Mutational analysis of a minibinder against a DUF6036 domain-containing protein

The target is a DUF6036 domain-containing protein.

Target sequence: MRVELALDDIRELLNELYSRLEAEGIQETISLVGGAAMALSGMERRVTIDIDGSYSSVLAIEKIVQQIADERGLPRDWLNSSATAFIAAGASWRPITVGSKYRLELASPQTLLAMKLSSSRERDMEDLSFLIERLEIAEDLYGDDDVAYSPLARQDAEIVAAQAIKHARKNFR

Starting binder sequence: MTEKEKKDAKLEKELDKFIKELKKILKEPPVTEAMMERVKAKANKILDLIDEAGKLPTKLNKKIIILYSLLQKVRNKYKAQQ

All structures and effects reported here are computed predictions, plausible but untested by experiment.

The first binder mutant is A43M/I65D. A43, on helix 2, rests against target F172, and I65, on helix 3, against target V160 and A161. Predicted affinity is lower, so the starting binder remains the working design. No reliable pose emerges; burying aspartate against nonpolar residues is a likely cost, although methionine may also crowd F172.

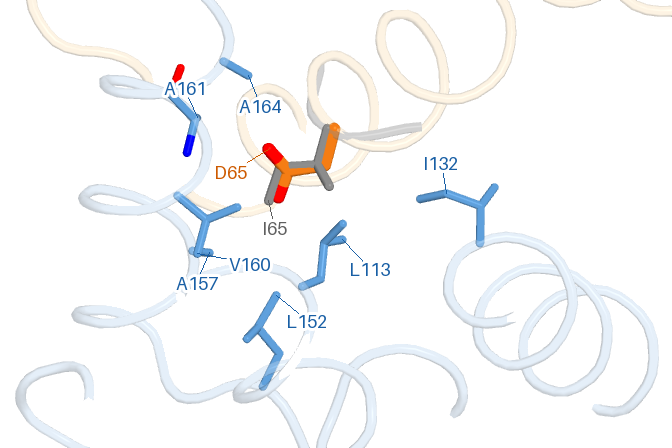
I65D near target V160 and A161, with the old side chain gray, the new one orange and target residues blue. Here and below, any dashes link polar atoms that lie close in one sampled model; the text counts only contacts that most of the models share.

K40V/K62Q replaces lysines that graze target F172 and R173 (K40) and lie against target Y149 and A157 (K62). Predicted affinity is essentially unchanged, and neither mutation is kept. V40 meets F172 as binder A43 loses it, and Q62 makes little contact, suggesting an even trade.

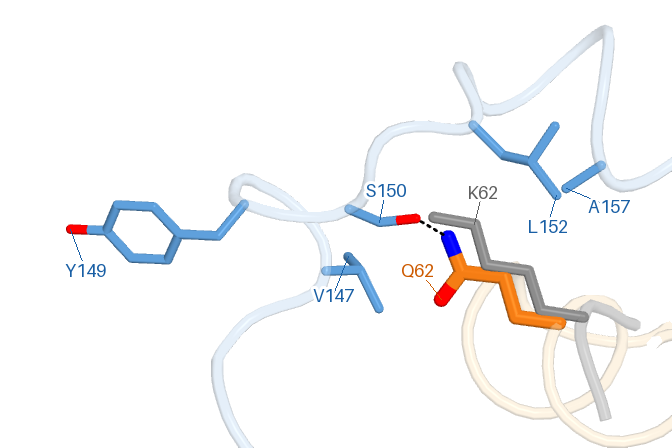
K62Q near target V147, Y149 and A157.

L47F/K62L changes the same K62 along with helix 2 residue L47, which contacts target A168 and R169. This mutant is expected to be a stronger binder and becomes the working design. F47 additionally reaches target I165, while L62 only grazes target V147 and A157 in this model. Broader nonpolar coverage by the ring may contribute.

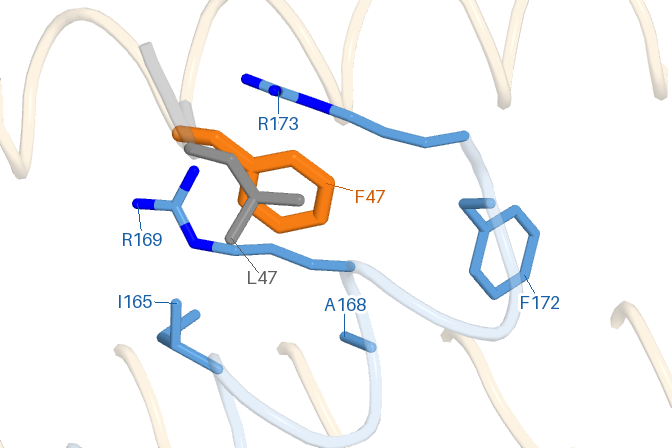
L47F near target I165, A168 and R169.

S69N/R75Y alters helix 3 where S69 touches target I132 and R75 touches target N171 and F172. The pair is predicted to stabilize the complex and is carried forward. N69 contacts target M125 and hydrogen-bonds to target S129, a plausible source of the gain, while Y75 keeps the arginine's partners.

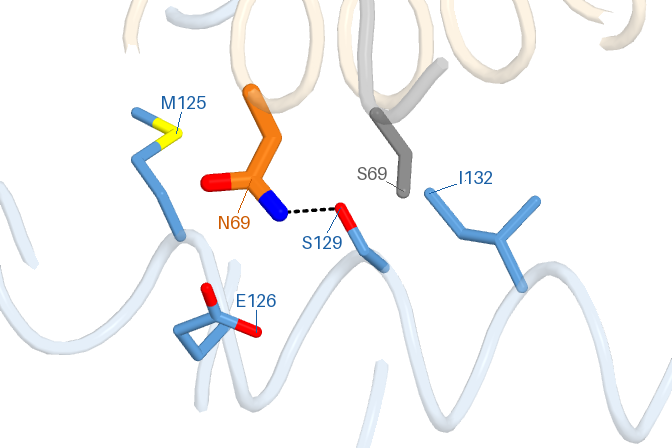
S69N near target M125, S129 and I132.

In F47Y/K59R/I65V/L71M, the original residues contact the target around A168 (F47), at Y142 (K59), across M125, L128, I132, V160 and A161 (I65), and at F172 (L71). The combination is predicted to impair binding and is dropped. Y47 adds hydrogen bonds to the target backbone, but V65 loses M125, and binder V39, A43 and N44 lose F172. These losses may outweigh the new bonds.

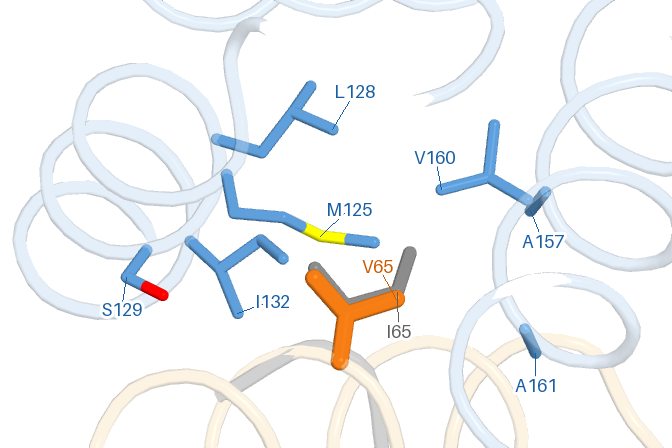
I65V near target M125, L128, I132 and V160.

N44W/L62V changes N44, which hydrogen-bonds to the backbone of target F172, and L62, which in the working design now occupies a pocket of target L113, L117, I132, L141 and Y149. Predicted affinity is much lower, and the mutant is rejected. W44 retains the hydrogen bond, but V62 lies by target E139 and Y142 instead. Valine is probably too short to fill the pocket.

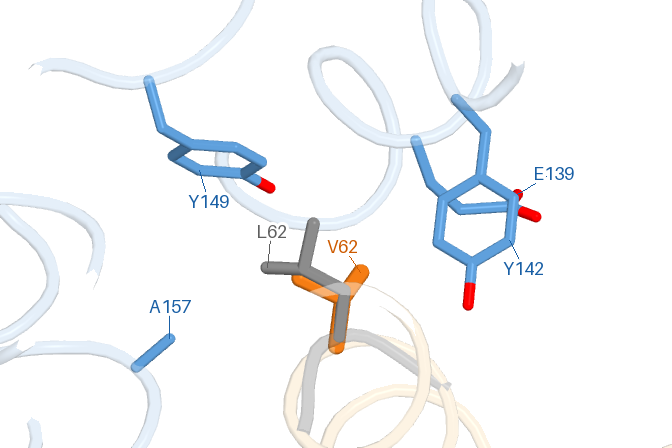
L62V near target E139, Y142 and Y149.

D48F/L62M pairs that pocket leucine with D48, a helix 2 residue lacking steady target contact. It is expected to reduce affinity and is not retained. F48 also finds no partner, and M62 contacts only target L113 and A157, suggesting that shape matters here as well as hydrophobicity.

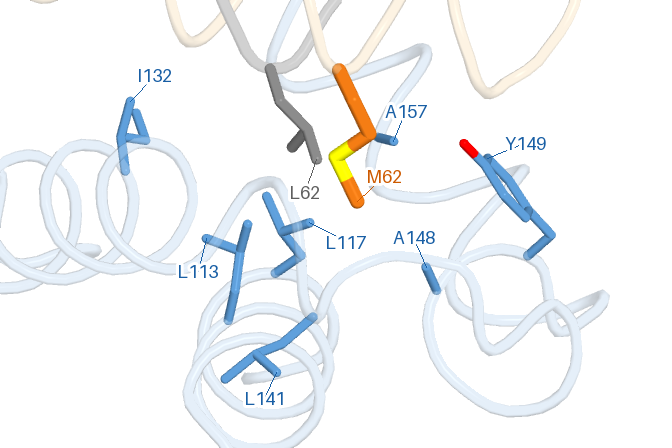
L62M near target L113, I132, L141 and A157.

T58V/K59M affects helix 3 neighbors that touch target R154 and Y142, respectively. A weaker binder is expected, so the working design stands. Both new residues keep those partners, leaving the decline unexplained.

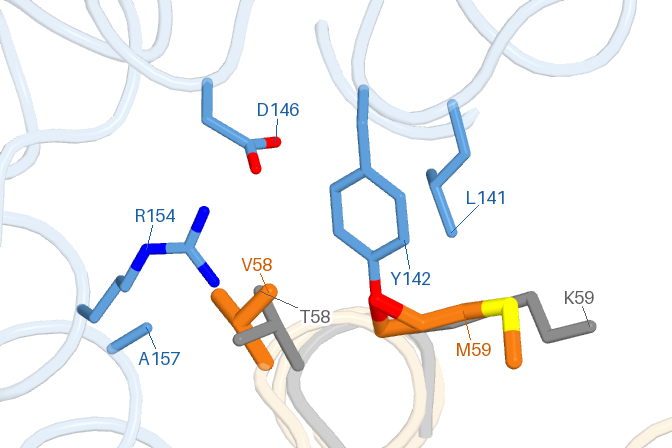
T58V/K59M near target Y142 and R154.

K59E/Y68W revisits the lysine beside target Y142 and changes Y68, which contacts target M125, A164, H167 and A168 and hydrogen-bonds to H167. The pair is predicted to destabilize the complex severely and is discarded. E59 loses Y142, and although W68 keeps the hydrogen bond, the binder shifts. The larger ring may be hard to accommodate.

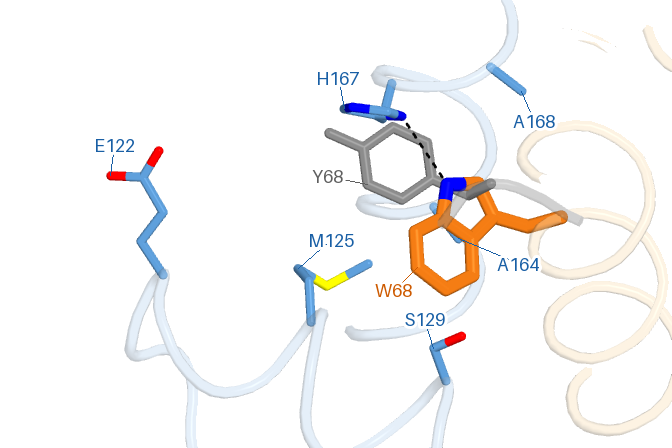
Y68W near target M125, A164, H167 and A168.

In V39S/Q72M, the original V39 on helix 2 lies against target F172, and Q72 on helix 3 brushes target H167. Predicted affinity falls, and both are left out. M72 engages H167 more fully, but S39 and binder A43 lose F172. Poorer enclosure of that ring is a likely cause.

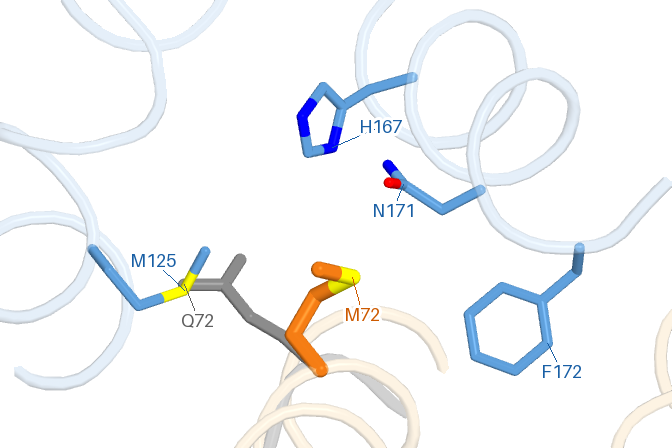
Q72M near target H167, N171 and F172.

D16N/F47L/L62K/Q72M changes D16, on helix 1 near the like-charged target E136, together with F47 beside target I165, the pocket leucine and Q72 beside H167. This mutant is expected to be a far weaker binder and is set aside. The pose moves, L47 loses I165, and K62 leaves the pocket for target V147. Any relief of charge repulsion appears too small to compensate.

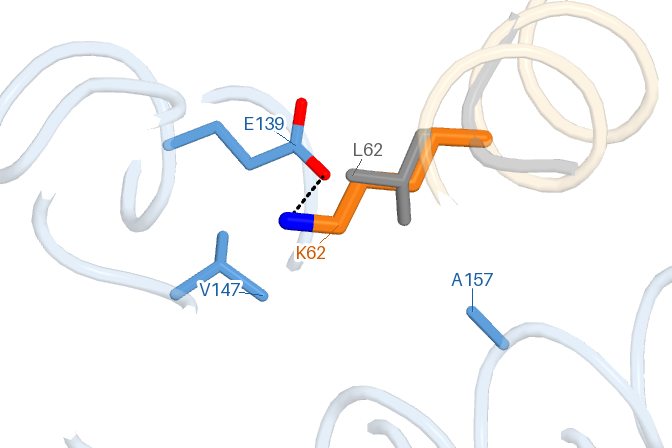
L62K near target E139, V147 and A157.

V39F/I65L/I66V/Y75L alters residues contacting target F172 (V39), the patch around M125 and L128 (I65), I132 and E133 (I66), and N171 and F172 (Y75). It is predicted to impair binding and is not adopted. F39 loses F172, L65 loses M125 and L128, and V66 loses E133, so the cost may be spread over several sites.

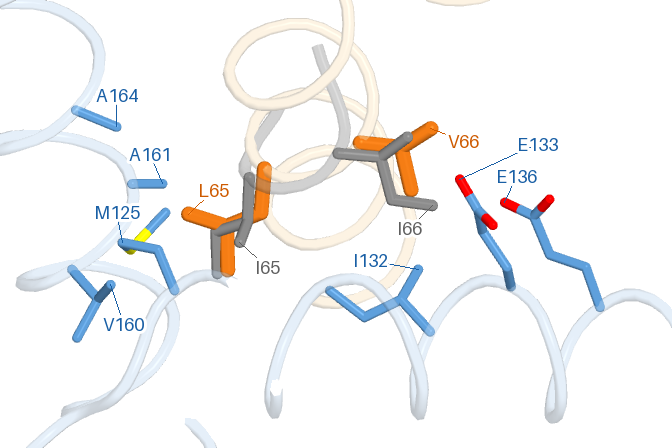
I65L/I66V near target M125, I132, E133 and V160.

E33K/E37D/F47L/L62K combines two helix 2 positions lacking steady target contact with F47, beside target I165, and the pocket leucine. Predicted affinity drops sharply, and the working design is unchanged. In a shifted pose, K62 forms a salt bridge with target E139 and a hydrogen bond with target S150. These apparently cannot replace the nonpolar contacts lost at positions 47 and 62.

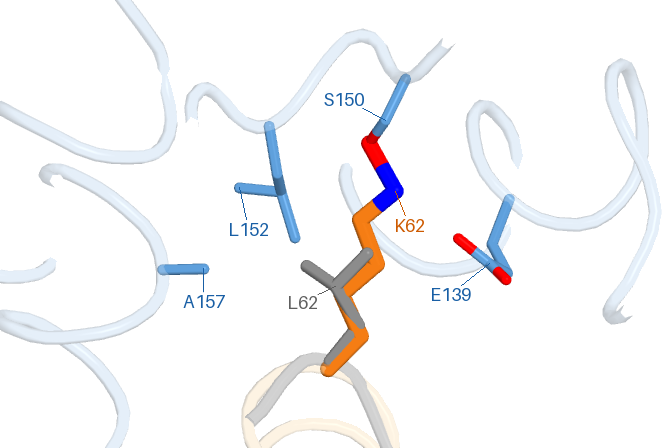
L62K near target E139, S150 and L152.

D51N/L62T changes helix 2 residue D51, salt-bridged to target R169, and again the pocket leucine. The pair is expected to reduce affinity greatly and is rejected. The binder shifts, its D48 takes over the salt bridge, and T62 only skims target Y149 and A157. A small polar residue probably leaves the pocket unfilled.

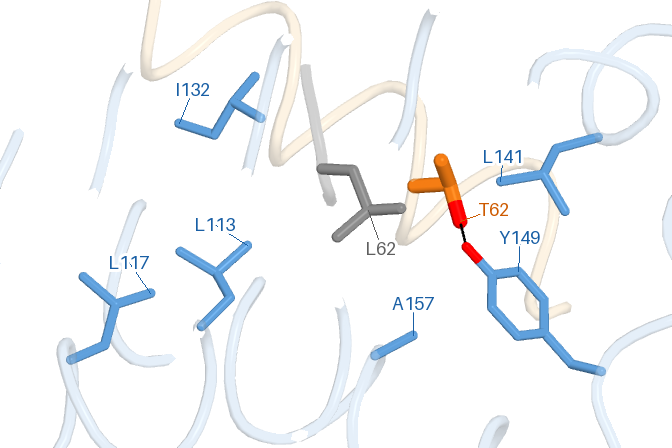
L62T near target L113, I132, Y149 and A157.

I66W/Y75Q replaces I66, against target I132 and E133, and Y75, against target N171 and F172. The mutant is predicted to improve binding and becomes the working design. W66 extends to target S129 and E136, while Q75 keeps F172. The broad indole may supply the gain by covering more of the target helix.

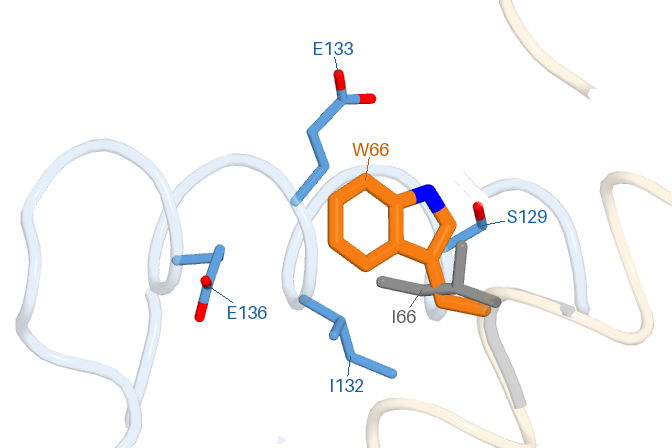
I66W near target S129, I132, E133 and E136.

K40R/I50A/L62F/K63R changes the pocket leucine and three other contacts: K40 hydrogen-bonds to the backbone of target R173, I50 touches target I165, and K63 forms a salt bridge with target E136 and a hydrogen bond with target Y142. The complex is predicted to be far less stable, and none is kept. R40 and R63 lose those bonds, A50 scarcely reaches I165, and F62 loses target I132 and L141. Each could contribute.

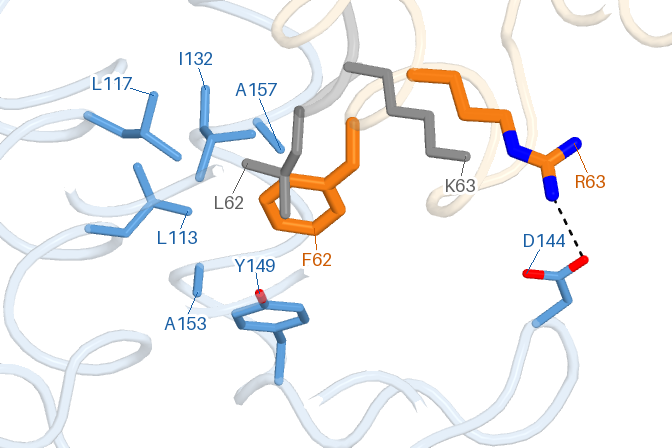
L62F/K63R near target L113, I132, D144 and Y149.

K40V/A43G/K59E/L62A alters residues contacting target R173, F172, Y142 and the L113 pocket, respectively. A much weaker binder is expected, and the mutant is dropped. The model yields no dependable pose, plausibly because packing is removed at both ends of the interface and glycine weakens helix 2.

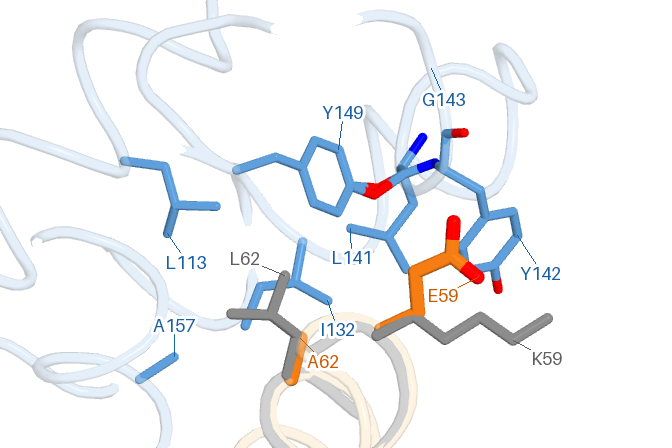
L62A/K59E near target L113, I132, L141 and Y142.

In E12L/K59F/Y68A/Q72M, the original E12 on helix 1 grazes target Y142, K59 lies against it, Y68 spans target M125, A164, H167 and A168, and Q72 hydrogen-bonds to target N171. The set is expected to enhance affinity and is adopted. L12 remains peripheral, F59 adds target L141, and binder T58 gains hydrogen bonds to target D145. A68 retains only A164, while M72 contacts H167, A168 and N171. Alanine may make room for methionine, which earlier appeared only beside Y68, in mutants with lower predicted affinity.

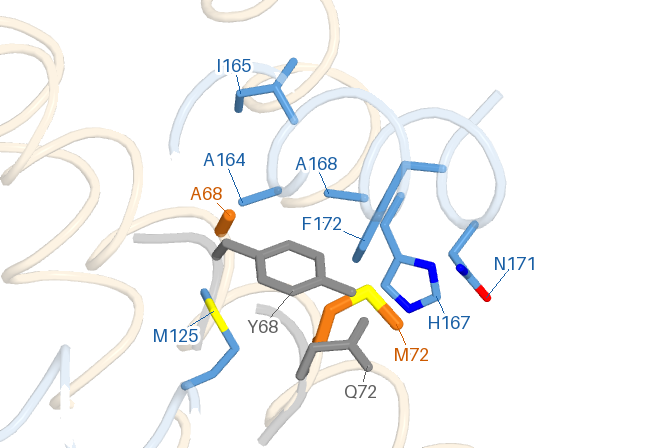
Y68A/Q72M near target A164, H167, A168 and N171.

This last mutant, E12L/L47F/K59F/K62L/I66W/Y68A/S69N/Q72M/R75Q relative to the start, is the best overall, with much higher predicted affinity and a confidently modelled interface.

Final binder sequence: MTEKEKKDAKLLKELDKFIKELKKILKEPPVTEAMMERVKAKANKIFDLIDEAGKLPTFLNLKIIWLANLLMKVQNKYKAQQ

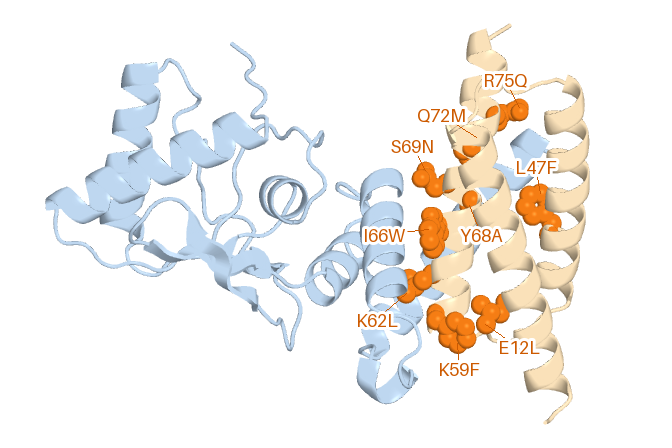
The final complex, with the target pale blue, the binder pale orange and side chains that differ from the start as orange spheres.

The predictions favor a nonpolar core on binder helix 3: leucine at 62 for the target's L113/I132/L141 pocket, isoleucine at 65 beside it, tryptophan at 66 across target I132, phenylalanine at 59 by target Y142, and alanine at 68 paired with methionine at 72. On helix 2, they favor phenylalanine at 47 against target I165 and compact nonpolar residues at 39 and 43 around target F172. Polar binder residues complete the interface, with D51, K63 and N69 meeting target R169, E136 and S129. Mutations were always tested in combination, so individual contributions remain inferred. The predictions disfavor replacing L62 or I65, placing glutamate at 59 or tryptophan at 68, and giving up nonpolar packing for new polar bonds.